Side-chain recognition between a minibinder and a bacterial L,D-transpeptidase domain

The site on this bacterial L,D-TPase catalytic domain-containing protein posed a problem of mixed chemistry. Tryptophan, leucine and phenylalanine offered nonpolar surface to cover, while charged side chains and loop backbone needed partners to replace any water they lost. A 68-residue minibinder had to accommodate both.

Target sequence: MASAPVRQIAHWAIHSADHGQRGVVVVDKRNARVFVFGPDGRLRGAAPVLLGSAIGDHTVPGVGDKPLWQVLPEERTTPAGRFVAEMGRNAQGEDVVWVDYDAAVSMHRVRPHVQSERRLERLATQTVADNRISFGCINLPVGFYENILSPLVRSAGAVVYVLPETRSAAALFGAYEVPTDPGPDAP

Starting binder sequence: DEDSEEGYTPEVRELLRQGLELVEQEVPMDVAVDAFAEVAAAAEGLPPAVRARLERRMQRTLLNAGNF

Modelled complex:
Amino acid sequence: MASAPVRQIAHWAIHSADHGQRGVVVVDKRNARVFVFGPDGRLRGAAPVLLGSAIGDHTVPGVGDKPLWQVLPEERTTPAGRFVAEMGRNAQGEDVVWVDYDAAVSMHRVRPHVQSERRLERLATQTVADNRISFGCINLPVGFYENILSPLVRSAGAVVYVLPETRSAAALFGAYEVPTDPGPDAP
Amino acid sequence: DEDSEEGYTPEVRELLRQGLELVEQEVPMDVAVDAFAEVAAAAEGLPPAVRARLERRMQRTLLNAGNF
């Protein structure tokens, strides 16, 4: 289920208390999945996600301030890093979970308004490449957003670890190996 | 009025109309974005306030139409 980097980062975050008293959200860009843990370190759920269409771990400076037609295809990345999640609203007034507010990257419900993009179908496939379509935001299944992610952020808060896809996750976060690999209910 | 076309050239009006029509027809967002890039390019010589109003309208239209 969870890849080795996801398990390592989740275990490290809990063991080191890097998350404080918040929940832990791990976004696995290589496999286009999200994993949500409560503050107690227990997994609350996992789901497929849609991600930025460009492969890459960095935000081009100023990208969040650009009009959409100035965001080049290679700039449409979902950035890797550690983010403290915040509930907020997008420009349309819909609630979102801000990940990198300055880059305009949020976690939000998938909206299948543009049928030719087939966003609901892409979420349903096992193919990771199908999940690379956004300008950078992380699109979640509606039920997962409403029942798992949003309630966590609203209650305990969450730290979001977006795993890199071009380098080692352990190196990016400075994560050490946790010596014990507990059962399915542990990070 | 954010939707006012006062100060647009005929070229900008026509390109904008085409872009708005593409959004209404639910084309992929990258196609719609490219159409609005052409509008913005045609508008480079307009007064800054007119360009800003045009750009706000185009941005709002894209954000309302899709997920980003």

All structures and binding outcomes described here were computed, and none was measured. Each design was compared with the parent sequence, meaning the best design up to that point.

Design 1. M58Q, in the binder's third helix, was predicted to be strongly deleterious and was discarded. Binder Met58 had rested against target Trp69, and glutamine kept that contact. The two side chains are similar in length, so the loss probably came from placing a polar amide where a thioether had covered the indole. A new salt bridge between binder Asp30 and target Arg76 did not compensate.

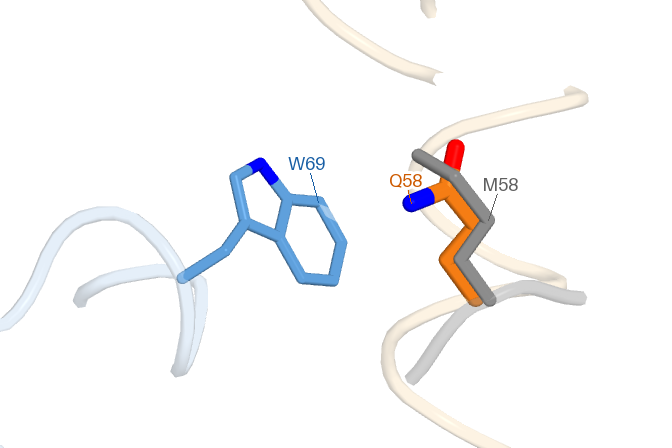
M58Q beside target Trp69, with the old side chain in gray, the new one in orange and the target in blue. Only one of the repeated predictions is pictured each time, with dashes for its possible hydrogen bonds; the discussion ignores those that don't recur across predictions.

Design 2. E26Q, in the loop between the first two helices, was predicted to improve binding and entered the parent sequence. Binder Glu26 had used its backbone to hydrogen-bond with target Ser116. Glutamine preserved this and also bonded to the backbone of target His113. An amide can donate a hydrogen bond to a carbonyl, whereas a carboxylate cannot, which plausibly explained the gain.

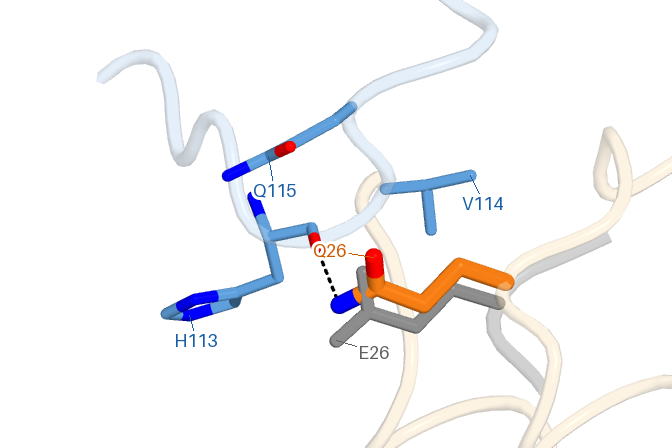
E26Q with target His113, Val114 and Gln115.

Design 3. With P28R, in the same loop, predicted affinity fell, and proline was retained. Binder Pro28 had lain against target Ser116. Arginine touched both Ser116 and Glu117 of the target and formed a backbone hydrogen bond to the serine. These added contacts did not explain the decline, though losing the proline ring may have loosened the loop.

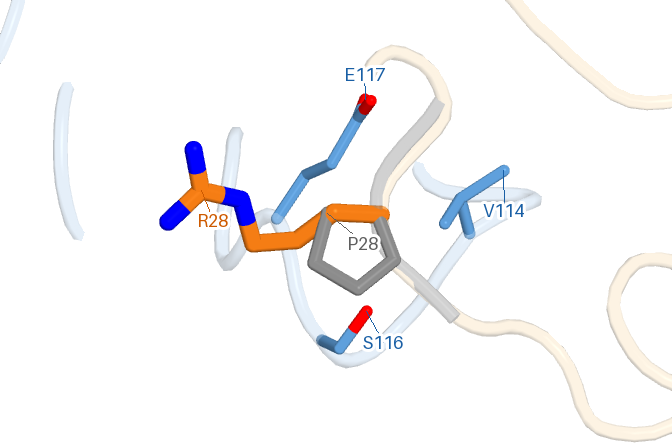
P28R near target Val114, Ser116 and Glu117.

Design 4. F36L, in the second helix, was predicted to impair binding severely, so the parent sequence stood. Binder Phe36 had met target Trp69, but leucine found no lasting contact. Binder Met29 also lost its packing against target Val114 and Glu117. In this background, the smaller side chain apparently left the indole less well covered and disturbed packing elsewhere.

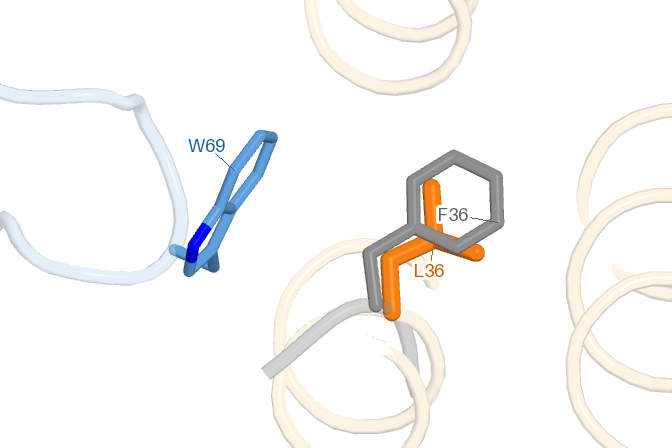
F36L and target Trp69.

Design 5. N67P, in the C-terminal tail, was predicted to be beneficial and was carried forward. Binder Asn67 had contacted target His108 and Arg111, with hydrogen bonds to Arg111 and Arg119. Proline instead nestled among target Arg111, His113, Val114 and Arg119. The backbones of binder Leu63 and Ala65 gained hydrogen bonds to target Gln92 and His113, respectively, while binder Phe68 lost those to target Gly136 and Cys137. The ring may have held the tail in a more favorable shape.

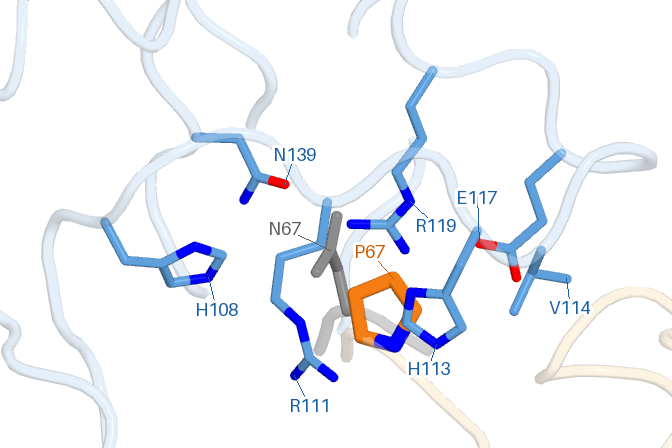
N67P among target His108, Arg111, His113, Val114 and Arg119.

Design 6. Q26E, V27I, F36Y and L63M together lowered predicted affinity sharply, and none was kept. Returning binder position 26 to glutamate removed its hydrogen bonds to target His113 and Ser116. Binder Met63 still touched target Leu68 and Gln92 but lacked the backbone bond to the latter. Binder Tyr36 stayed against target Trp69, and binder position 27 remained peripheral. Design 2 suggested that the reversion contributed, although its share could not be separated.

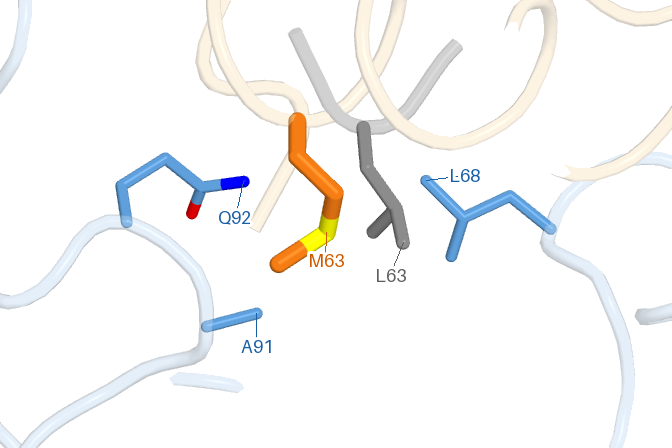
L63M with target Leu68, Ala91 and Gln92.

Design 7. G66Y, in the tail, was predicted to be neutral and left the parent sequence unchanged. Binder Gly66 had only grazed the target, whereas tyrosine lay against target Val114. Binder Met29 moved from that valine to target Leu68 and Phe135, and binder Phe68 exchanged its backbone bond with target Phe135 for contact with Cys137. Gains and losses seemed to cancel.

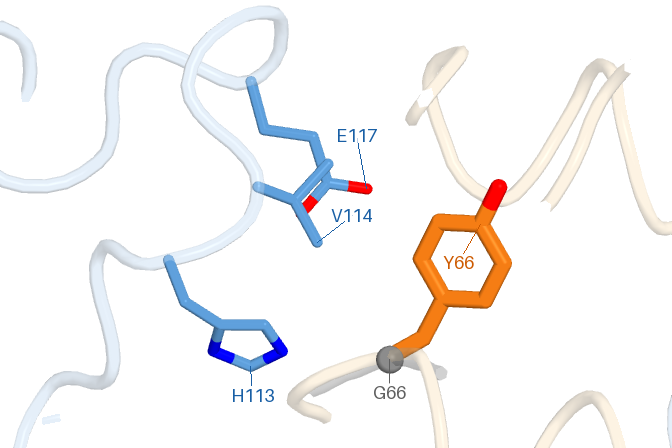
G66Y beside target His113, Val114 and Glu117.

Design 8. The combination of D30E, E55A, Q59E and P67A was predicted to be highly deleterious and was dropped. No reliable bound arrangement emerged, so only the former contacts offered clues. Binder Glu55 had flanked target Trp69, and binder Gln59 had spanned target Pro67, Leu68 and Trp69 while bonding to the Leu68 backbone. Burying a charge there could have been costly, as could removing the tail's proline, but no substitution was isolated.

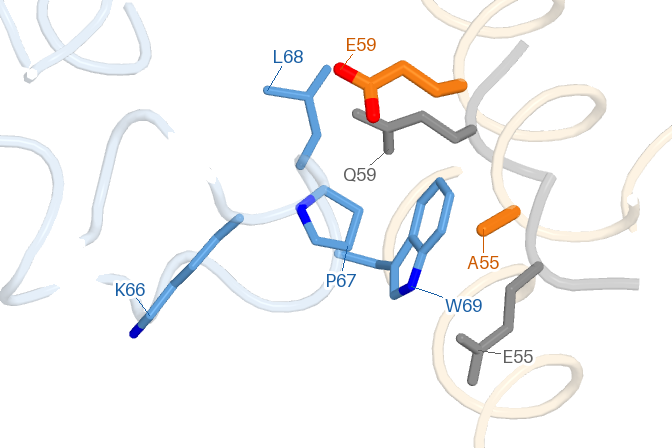
Q59E and E55A with target Lys66, Pro67, Leu68 and Trp69.

Design 9. With Q59I, L63I, A65V and F68E, predicted affinity fell steeply, and the parent sequence was kept. This binder also could not be placed with confidence. Isoleucine lacked the hydrogen-bonding amide of binder Gln59, and glutamate put a charge where binder Phe68 had covered target Leu68 and Phe135. The β-branched residues may also have weakened the third helix. Any of these could have contributed.

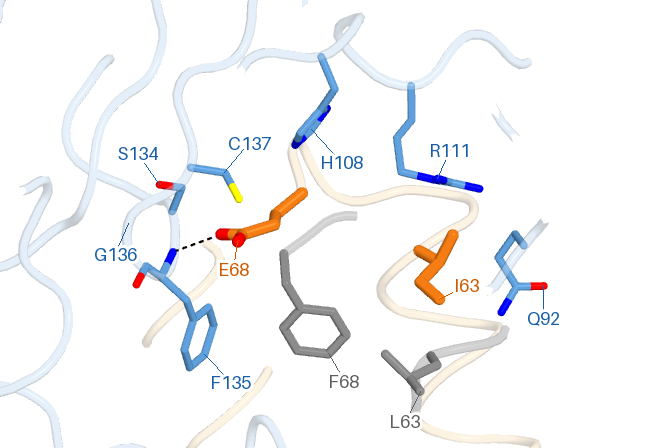
F68E and L63I with target residues including Gln92, Phe135, Gly136 and Cys137.

Design 10. E24D, M29A, F36L and G66Y were together predicted to improve binding, and all four joined the parent sequence. Binder Ala29 kept the backbone bond to target Glu117 but gave up methionine's contact with target Val114, which binder Tyr66 now covered. Binder Leu36 only brushed target Trp69, and binder position 24 stayed off the interface. Alone, in earlier backgrounds, F36L had been predicted to be strongly deleterious and G66Y neutral. Shortening binder residue 29 may have made room for the tyrosine, but the credit belonged to the combination, and the contacts did not explain why leucine was now tolerated.

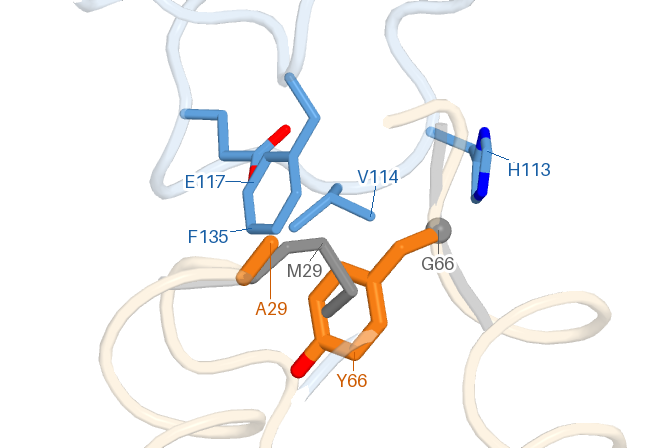
G66Y and M29A with target His113, Val114, Glu117 and Phe135.

Design 11. N64S, near the end of the third helix, left predicted affinity essentially unchanged and was not adopted. Asparagine and serine both made only glancing contact with target Gln92, so exchanging one small polar group for another probably altered little at the interface.

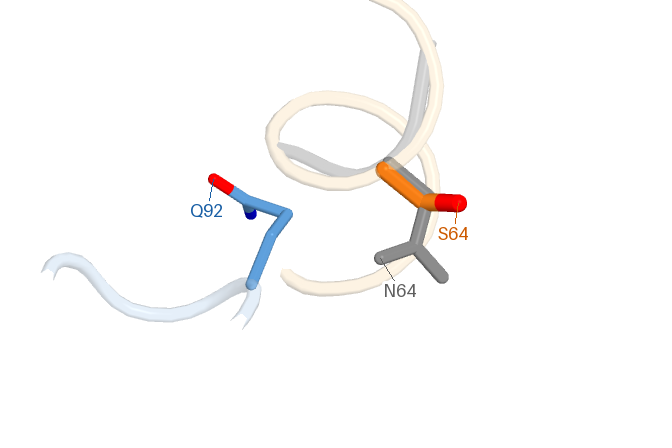
N64S near target Gln92.

Design 12. M58T was predicted to impair binding greatly, and methionine stayed. Threonine still touched target Trp69, as binder Ala37 now did, while binder Pro67 lost contact with target His113. Short, polar and β-branched, threonine was probably a poorer cover for the indole. Together with design 1, this suggested that the position needed a long nonpolar side chain, and that contact alone was insufficient.

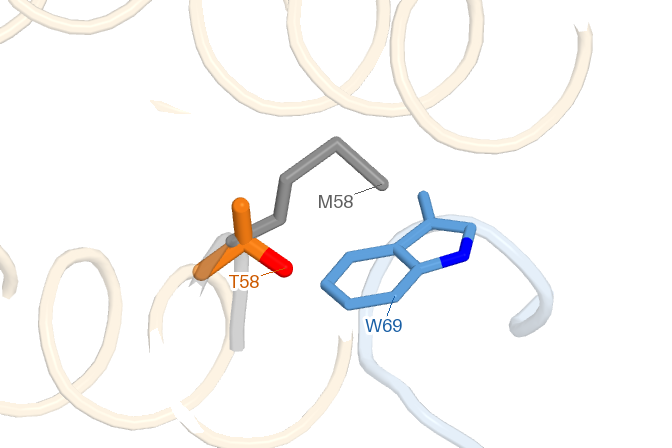
M58T beside target Trp69.

Design 13. V27N, V33I, L63H and F68M jointly caused a large fall in predicted affinity and were rejected. The binder shifted on the target. Its Met68 formed backbone bonds with target Ser134 through Cys137, but its Ile33 and His63 lacked their predecessors' contacts with target Leu68. Binder Gln26 lost its bonds to target His113 and Ser116, and binder Pro28 left that serine. Closer attachment of the tail apparently could not offset the losses elsewhere.

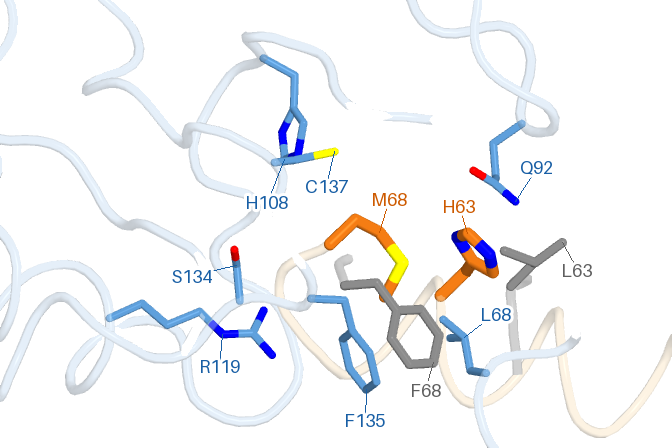
F68M and L63H with target residues including Leu68, Gln92, Ser134, Phe135 and Cys137.

Design 14. N64E was predicted to be neutral, and asparagine remained. Glutamate, like asparagine, merely skimmed target Gln92, and a new contact between binder Ala37 and target Trp69 brought no evident advantage. Tolerance of both serine and a charged residue was consistent with a position facing mostly solvent.

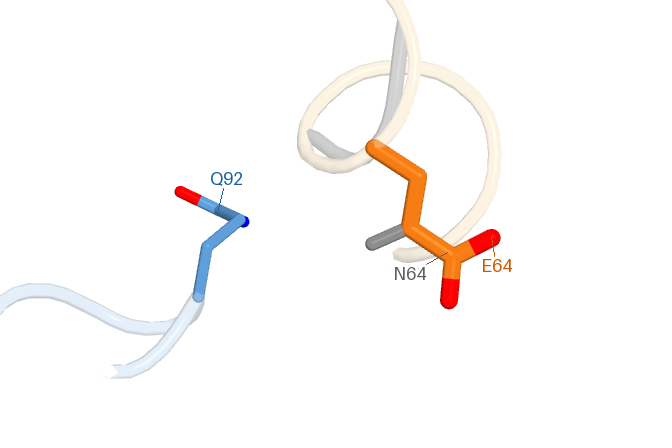
N64E near target Gln92.

Design 15. V27Q, P28K, E55L and Q59I were predicted to be strongly deleterious as a set and were not retained. The bound geometry was too uncertain to assign new contacts. The design removed binder Pro28, which had rested on target Ser116, and the amide of binder Gln59, which had bonded to the backbone of target Leu68. Both losses were plausible causes, and added hydrophobicity at positions that had faced target Trp69 did not rescue the set.

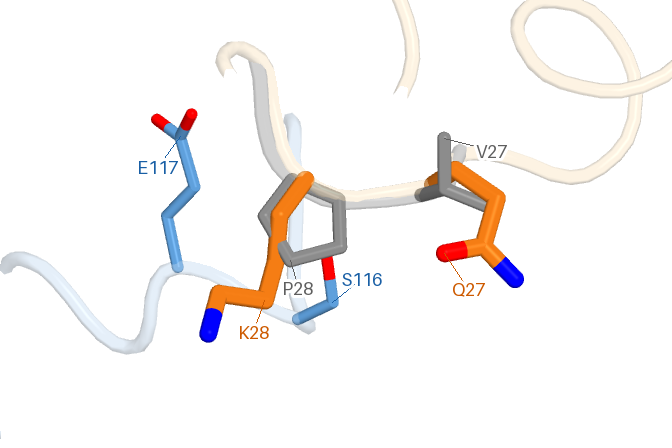
P28K and V27Q with target Ser116 and Glu117, the variant being overlaid on the pose of the parent sequence.

Design 16. With A29T, at the start of the second helix, predicted affinity fell, and alanine was kept. Threonine preserved the backbone bond to target Glu117, added a side-chain bond to it and reached target Phe135. Binder Val33, however, lost its contacts with target Leu68 and Phe135. The branched side chain may have displaced nonpolar packing worth more than its own new interactions.

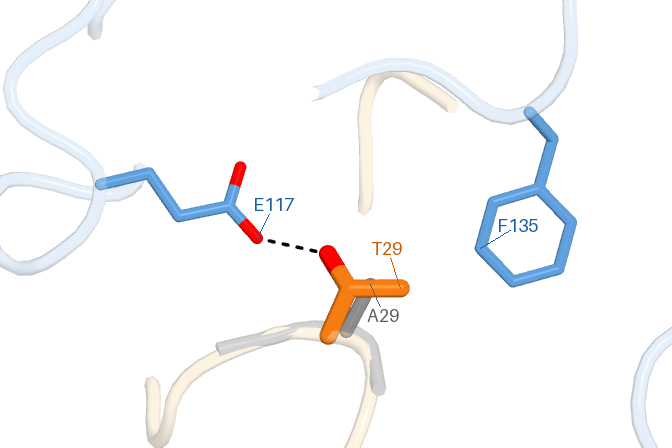
A29T with target Glu117 and Phe135.

Design 10 was the best overall, carrying E24D, E26Q, M29A, F36L, G66Y and N67P. Its predicted binding was far better than that of the starting binder, and its interface was modelled with confidence.

Final binder sequence: DEDSEEGYTPEVRELLRQGLELVDQQVPADVAVDALAEVAAAAEGLPPAVRARLERRMQRTLLNAYPF

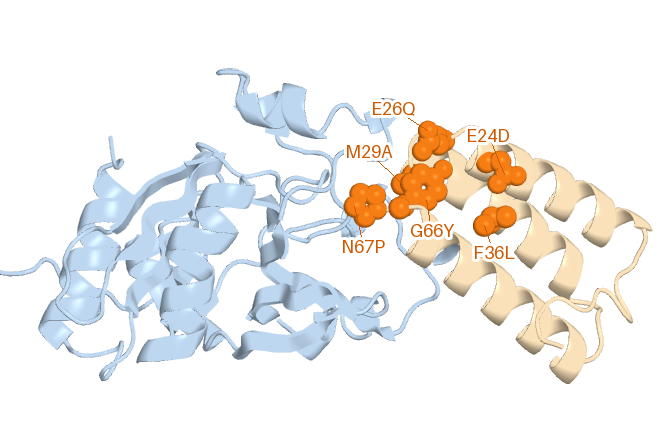
The whole final complex, with the target in pale blue, the binder in pale orange and side chains that differ from the start as orange spheres.

The predictions favored a binder that enclosed target Leu68 and Trp69 with largely nonpolar surface, supplied by binder Val33, Ala40, Met58, Leu62 and Leu63 and bordered by Glu55. The clearest preference was for methionine over polar residues at binder position 58. Binder Gln59 added an amide bonded to the target backbone, and binder Phe68 laid a ring against target Leu68 and Phe135. Every design replacing either fared much worse, though always with other substitutions present.

Along the target segment from Arg111 to Arg119, the predictions favored a neutral hydrogen-bond donor at binder position 26 and prolines at 28 and 67. A small alanine at binder position 29 and tyrosine at 66 were favored as part of a combination. The need for an aromatic ring at binder position 36 depended on background, while position 64 accepted both polar alternatives tried. The predictions argued against polar side chains at binder position 58, giving up the loop prolines, and gaining new hydrogen bonds at the expense of packing around target Leu68.